# A nanobody against a Bacteroidales sorting domain

The binder covers a face of β-strands and adjoining loops, where hydrophobic side chains lie beside charged ones. This surface belongs to a secretion system C-terminal sorting domain-containing protein from a Bacteroidales bacterium. All structures here are computer models, and the binding outcomes are predictions drawn from them.

Target: MKKLKSGSSTSKGSTNSKSDAEETNSNSATLEQNTPNPFTQKTEIRFFIPEAFSHAMIYIYNMRGMQIKSISIPEKGYGTITINGSDLQAGMYLYTLIVDGKEVDTKRMILTQ

Starting nanobody: QVQLVESGGGLVQAGGSLRLSCAASGRTSGIKYMGWFRQAPGKEREFVAVVTLKDGTTDYAHSVKGRFTISRDNAKNTVYLQMNSLKPEDTAVYYCAVVKIIGIPNYIVYWGQGTQVTVSS

This is the structural model for those sequences.
């Protein structure tokens, strides 16, 4: 398992991709800020996966660089996943949307209490 | 290739205040978040506060909200933690952390060496 380290690179995919500036693939996958944030019990992460893409995943990492969750997203279009705080220690986490092996966006979420 | 230098720690009586600073240097382009974590003896490092450099959005651990304030000076690549109404349970080594994007969504977390904060009763 790959983890975050001070002074080292951590990678989930290969390229920065806003699904392209080019006109032929105008739809882009998106990742929203979790709500509520901060959260105490549960939070929702909303996203959009264009029909043109085959595989989407959300990964969650702690600040020590350890992947603590991986979530497969089988449906295209708008979607939502729920994260339960009871599974996690309070703290800051990063969550990353990867679509067809390319990481789309990374955001933070804060679990309190 | 990002270096972090914390300063401002020390010994203070309960109810007192301290202000920590963290300056980032080196290859600082792409820094997305700067924040503070702390580690008391025998405990895990825990989240304290974070700020998004681009828009100034902040988050705090529940235990410090209302007492601590994180702020930024983007021109100096520096963040500050104003710690008011300090309690003995705030005693810890405080670490600065930086999340740098090196290619979206590839990122690196850099950590400082830590600065000791001791709050006596």
């Amino acid at each position: 398992m790959k983890k975050l380290k001070s002074g080292s690179s951590t990678s989930k995919g290969s390229t920065n991709s806003k699904s392209d500036a080019e006109e032929t693939n105008s739809n882009s996958a998106t990742l929203e800020q979790n709500t509520p944030n901060p959260f105490t019990q549960k939070t929702e992460i909303r996203f959009f996966i264009p029909e043109a893409f085959s595989h989407a995943m959300i990964y969650i990492y702690n600040m020590r660089g350890m992947q603590i969750k991986s979530i497969s997203i089988p449906e295209k279009g708008y979607g939502t996943i729920t994260i339960n705080g009871s599974d996690l220690q309070a703290g800051m986490y990063l969550y990353t949307l990867i679509v067809d092996g390319k990481e789309v966006d990374t955001k933070r979420m804060i679990l309190t209490q | 290739q990002v270096q972090l230098v914390e300063s401002g720690g020390g010994l203070v009586q309960a109810g007192g205040s301290l202000r920590l600073s963290c300056a980032a240097s080196g290859r600082t382009s792409g820094i997305k978040y700067m924040g503070w974590f702390r580690q008391a003896p025998g405990k895990e490092r825990e989240f304290v506060a974070v700020v998004t450099l681009k828009d100034g959005t902040t988050d705090y651990a529940h235990s410090v909200k209302g007492r601590f304030t994180i702020s930024r000076d983007n021109a100096k690549n520096t963040v500050y933690l104003q710690m008011n109404s300090l309690k003995p349970e705030d005693t810890a080594v405080y670490y600065c952390a930086v999340v740098k994007i090196i290619g979206i969504p590839n990122y690196i977390v850099y950590w400082g060496q830590g600065t000791q904060v001791t709050v006596s009763s």

Numbering is sequential along each chain and follows no antibody scheme. Mutations are always in the binder, and each step is made on, and compared with, the running best.

## CDR3 and the residues around target R108

The first step is Y107→R, replacing a CDR3 tyrosine that rests against target L94. The change seems to hurt predicted binding badly. The model finds no reliable placement for the variant, possibly because a flexible, charged arginine is a poor partner for leucine.

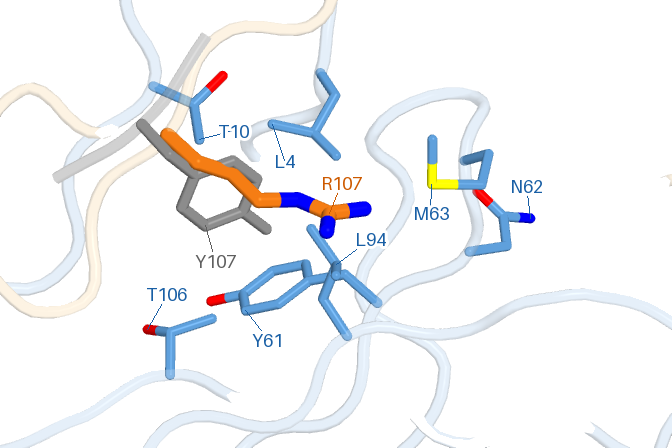
Y107→R is overlaid on the earlier pose near target Y61, M63 and L94, with the old side chain gray, the new one orange and target residues blue. Each close-up shows one of several predicted models, with close polar atoms joined by dashes; the text goes by what most predictions agree on, which may be fewer bonds.

Next comes T52→V/Y107→V. In CDR2, T52 hydrogen-bonds to target R108, while Y107 again starts against target L94. Our model suggests that the pair greatly hinders recognition. No dependable pose emerges. Valine lacks threonine's hydroxyl and tyrosine's reach, and this step cannot tell us which loss matters.

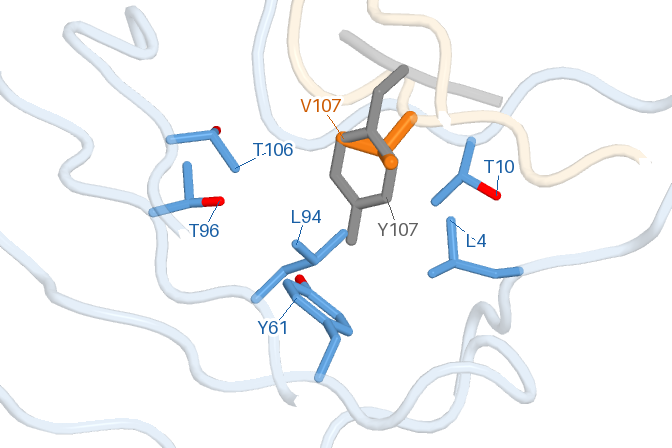
Y107→V is overlaid on the earlier pose near target Y61, L94 and T96.

D59→E/Y110→R alters an aspartate that forms a salt bridge with target R108 and touches target I110, along with a tyrosine that has no regular contact. As a variant of the running best, this is predicted to be a much weaker binder. Its position on the target is uncertain. The longer glutamate may misplace the charge, or the arginine may unsettle CDR3.

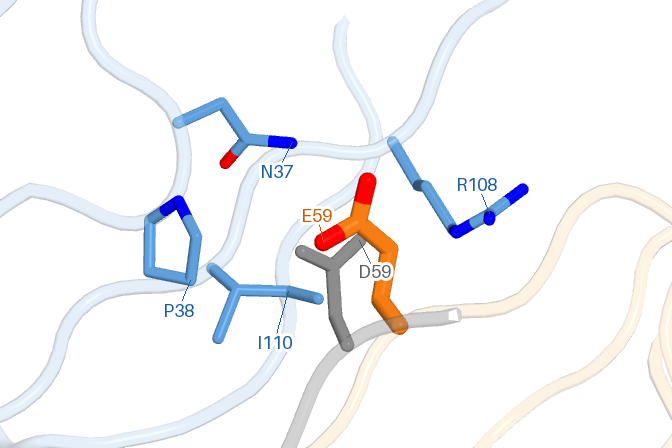
D59→E is shown with target N37, R108 and I110.

In Y33→F/Y107→V, the CDR1 tyrosine Y33 starts against target M92, L94 and R108, with a hydrogen bond to the R108 backbone, and Y107 lies on target L94. Following these mutations, predicted binding is enhanced, and this becomes the running best. The pose shifts: F33 meets target L94, K107 and R108, and V107 meets target Y61. Binder V99 also reaches target L94, and binder P105 reaches target Y59. Removing a hydroxyl and a bulky ring may let the surfaces settle together, though neither mutation can take the credit alone.

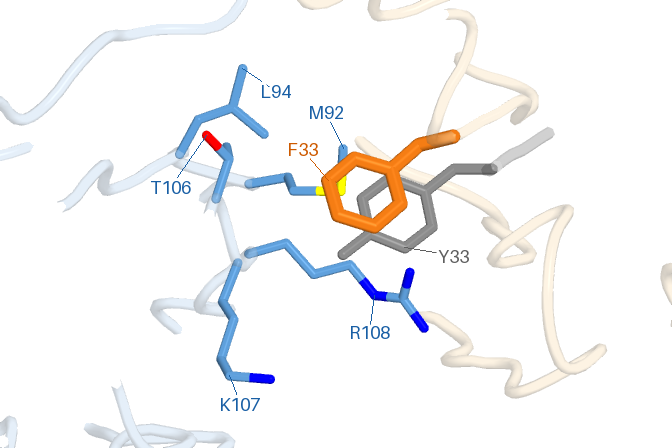
Y33→F is shown with target M92, L94, K107 and R108.

## The CDR3 tip and CDR1

P105→K replaces a proline that leans on target Y59 and hydrogen-bonds through its backbone to target Y61. The change seems to help predicted binding and is carried forward. K105 keeps the hydrogen bond and lies against target I98. Its neighbor I104 now touches target G101 and forms a backbone-to-backbone hydrogen bond with target E103. Releasing proline's constraint plausibly lets the loop line up with the target strand.

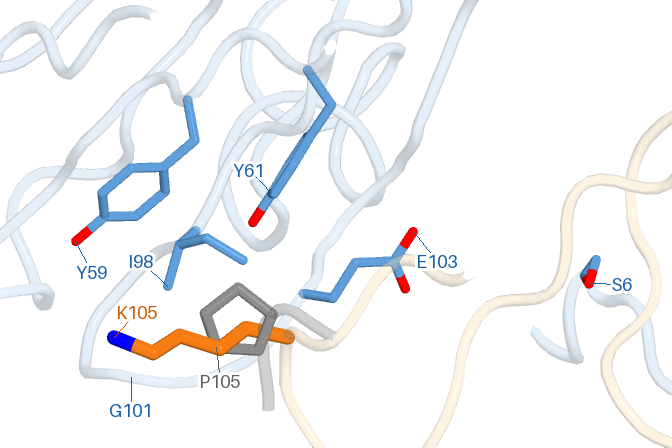
P105→K is shown with target Y59, Y61, I98 and E103.

I101→L swaps isomers at a position touching target E103 and T106. Our model suggests that it hinders recognition, so I101 stays. Leucine keeps E103 but loses T106. Binder K32 also leaves target D105 and T106 for a salt bridge with target E103, and new packing by binder D59 and I104 does not compensate. Isoleucine, branching closer to the backbone, may fit this spot better.

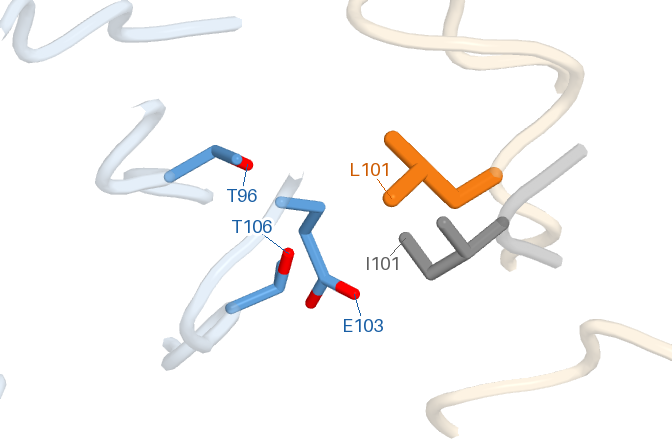
I101→L is shown with target T96, E103 and T106.

F33→Y/V50→W restores the hydroxyl to a ring lying on target L94, T106, K107 and R108, and enlarges a valine touching target M92 and R108. As a variant of the running best, it is expected to bind far more weakly. The model cannot place it with confidence. Since the starting design accommodates Y33, crowding by tryptophan is the likelier cause, though it is not tested alone.

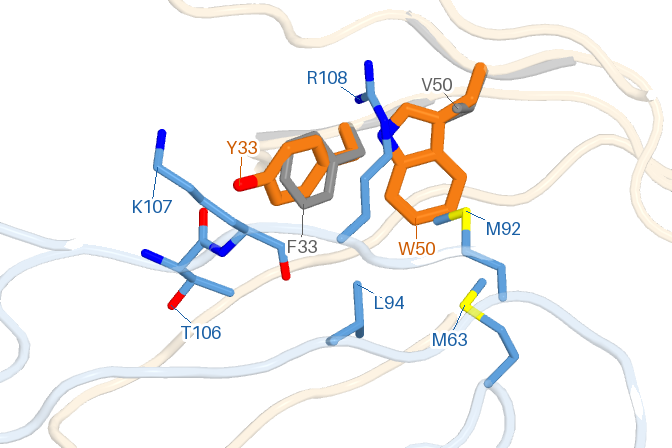
F33→Y/V50→W is overlaid on the earlier pose near target M92, L94 and R108.

K100→Q/I104→H changes a lysine with no lasting contact and an isoleucine that touches target G101 and K102 while pairing with the target E103 backbone. Following these mutations, predicted binding is enhanced, and both join the running best. Q100 makes no consistent contact either. H104 retains K102 and the backbone pairing, while binder K105 loses its hydrogen bond to target Y61. The contacts do not explain the gain.

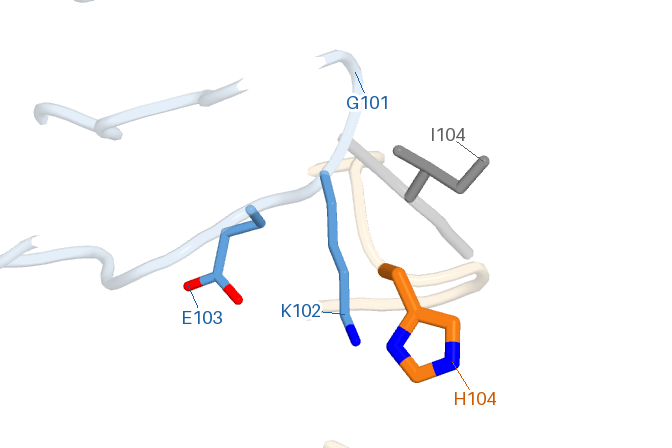
I104→H is shown with target G101, K102 and E103.

G30→R puts a long side chain on a CDR1 position that has no stable contact. The change seems to do essentially nothing to predicted binding and is not kept. R30 does form a salt bridge with target E103, but the cost of desolvating the charges and ordering the arginine may cancel the benefit.

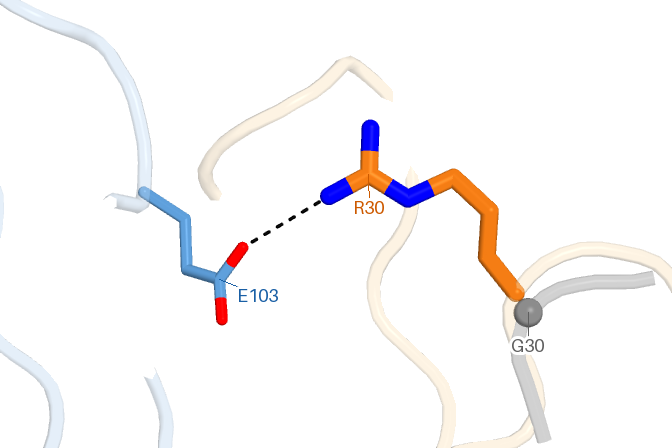
G30→R is shown with target E103.

## CDR2 and the patches facing target T106 and M63

T52→V, now alone, removes the hydroxyl that hydrogen-bonds to target R108. Our model suggests that this hinders recognition, and T52 stays. Valine only grazes R108, and the pose shifts. Binder V50 and T57 lose their hold on that arginine, and binder K32 stops packing against target T106. Because valine is nearly threonine's shape, the hydroxyl appears to help position the surrounding interface.

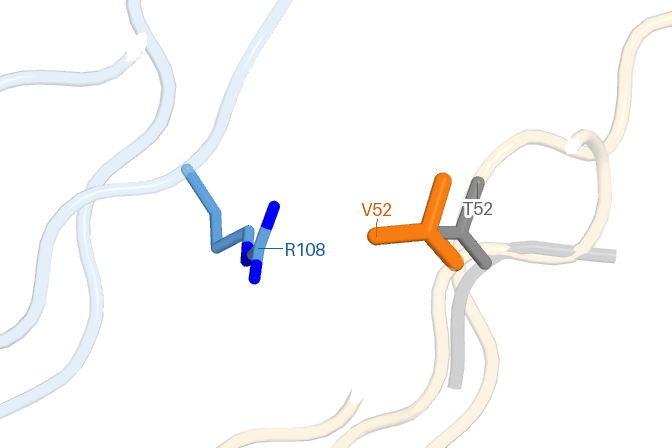
T52→V is shown with target R108.

I101→L returns in the background containing Q100 and H104, where isoleucine still spans target E103 and T106. As a variant of the running best, it is predicted to be a weaker binder and is dropped. Again leucine keeps only E103, and binder K32 trades target D105 for E103, losing its hydrogen bond to target T106. Binder H104 bonds to the E103 backbone differently, and binder D59 gains a hydrogen bond to target N37. The repetition suggests that isoleucine helps support K32's arrangement.

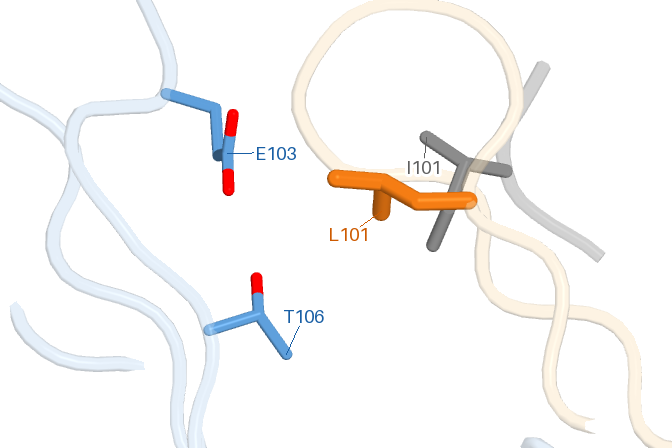
I101→L is shown with target E103 and T106.

V109→A trims a CDR3 valine that sits against target M63. Following this mutation, computed binding is reduced, so V109 is retained. Alanine scarcely reaches the methionine, and binder K32 loses its packing on target T106. The missing methyl groups probably leave this hydrophobic patch underfilled.

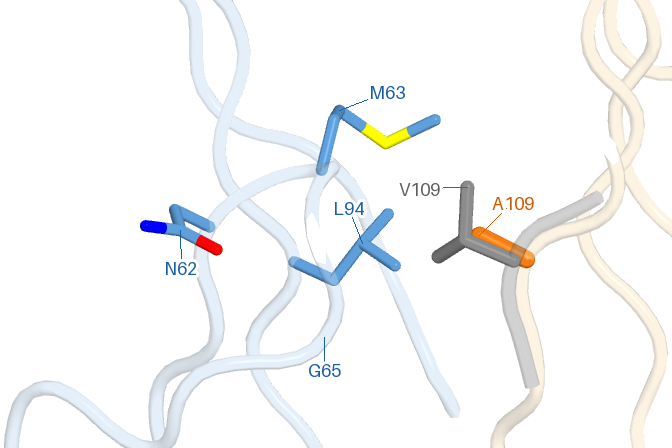
V109→A is shown with target N62, M63, G65 and L94.

## The strand from target E103 to R108

F33→I/T52→S alters the ring covering target L94 and T106 through R108, together with the threonine bonded to target R108. The change seems to hurt predicted binding severely and is discarded. I33 touches only target K107, and S52 hardly meets R108 despite having a hydroxyl. Binder K32 leaves target D105 and T106 for E103, while binder K54 picks up D105 and binder T57 gains a hydrogen bond to R108. These polar contacts apparently cannot make up for what the two positions lose.

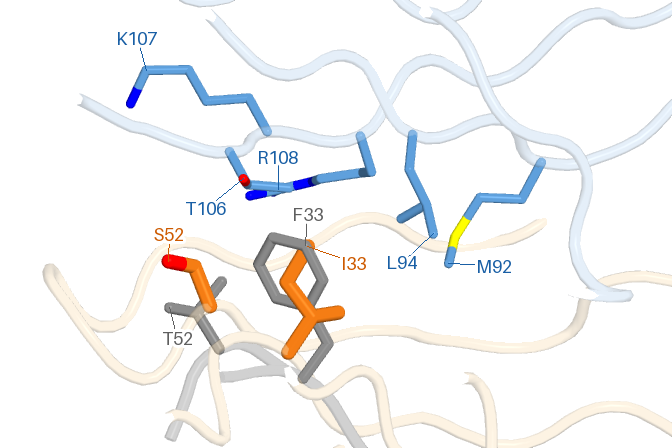
F33→I/T52→S is shown with target L94, T106, K107 and R108.

F33→S/T57→Y replaces the same ring and a CDR2 threonine whose backbone hydrogen-bonds to target R108. Our model suggests that the pair strongly hinders recognition, and neither is kept. No trustworthy pose is found. Serine would leave the surface beneath the ring uncovered, though the added tyrosine could also interfere.

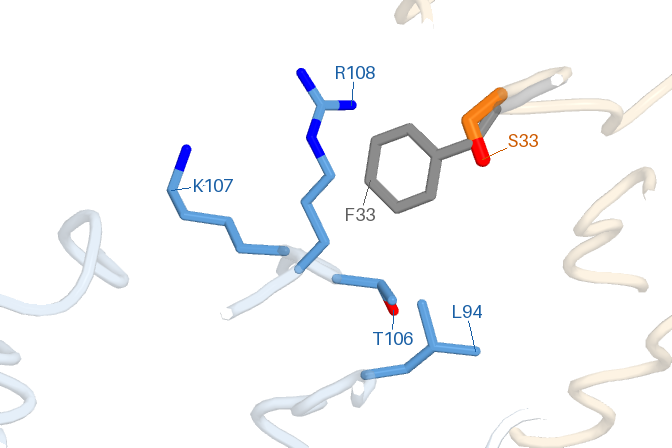
F33→S is overlaid on the earlier pose near target L94, T106, K107 and R108.

T57→S/I102→V shortens that threonine and an isoleucine with no persistent target contact. As a variant of the running best, it is predicted to be about equally effective, and it is not adopted. S57 preserves the backbone bond to target R108, and V102 remains uninvolved. The tolerance makes sense if neither lost methyl group does much at the interface.

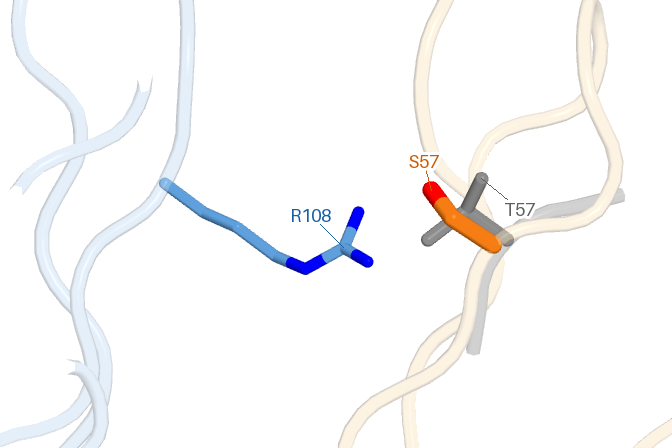
T57→S is shown with target R108.

T52→V/I101→L combines mutations at the threonine bonded to target R108 and the isoleucine spanning target E103 and T106. Following them, predicted binding is sharply reduced, and the running best stands. In the shifted pose, V52 touches R108 without a hydrogen bond, and L101 keeps T106 but loses E103. Binder V50 and T57 let go of R108, and binder K32 loses its packing on T106. The penalties of the single mutations appear to accumulate.

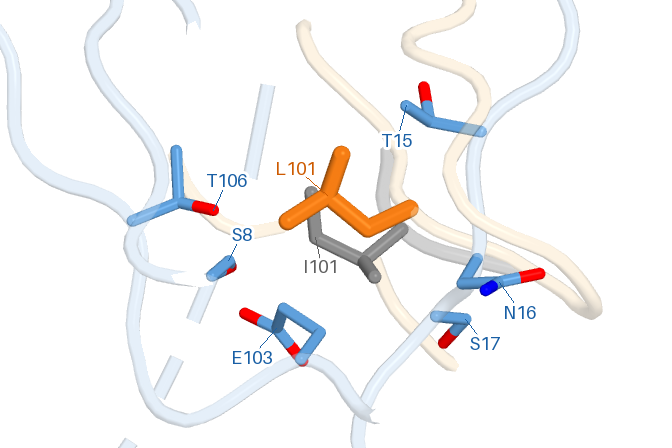
I101→L is shown near target E103 and T106, with the old binder overlaid on the new pose.

## The interface as a whole

The best design carries Y33→F/K100→Q/I104→H/P105→K/Y107→V. It is predicted to bind far better than the starting nanobody, and its interface is modeled with confidence.

Final nanobody: QVQLVESGGGLVQAGGSLRLSCAASGRTSGIKFMGWFRQAPGKEREFVAVVTLKDGTTDYAHSVKGRFTISRDNAKNTVYLQMNSLKPEDTAVYYCAVVQIIGHKNVIVYWGQGTQVTVSS

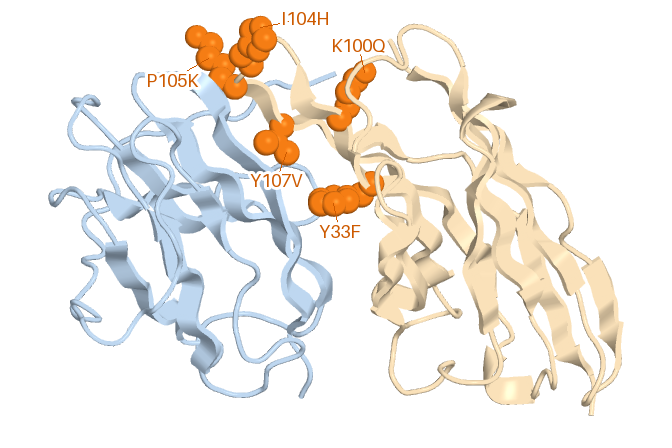
The final complex is shown with the target pale blue, the binder pale orange and the side chains that differ from the start as orange spheres.

The predictions favor a binder that surrounds target R108, with threonine's hydroxyl at position 52, the backbone of 57 and an aspartate at 59. Beside these they favor phenylalanine at 33, lying over target L94 and T106 through R108, and a compact valine at 50. The support for 33, 50 and 59 comes from combined mutations and is less certain.

Target M63, M92, L94 and I110 call for hydrophobic cover, supplied by binder F37, F47, V99, V109 and W111. Along the target strand, the models prefer isoleucine at binder 101, K32 engaging target D105 and T106, and the backbone of binder 104 paired with target E103. In the binder's CDR3 they also favor lysine over proline at 105 and, alongside F33, valine at 107 against target Y61.

The predictions argue against valine at binder 52, leucine at 101, arginine at 107 and alanine at 109, and more tentatively against losing the ring at 33 or adding bulk at 50. An extra salt bridge to target E103 brings no computed gain, so preserving the fit around target T106 and R108 matters more.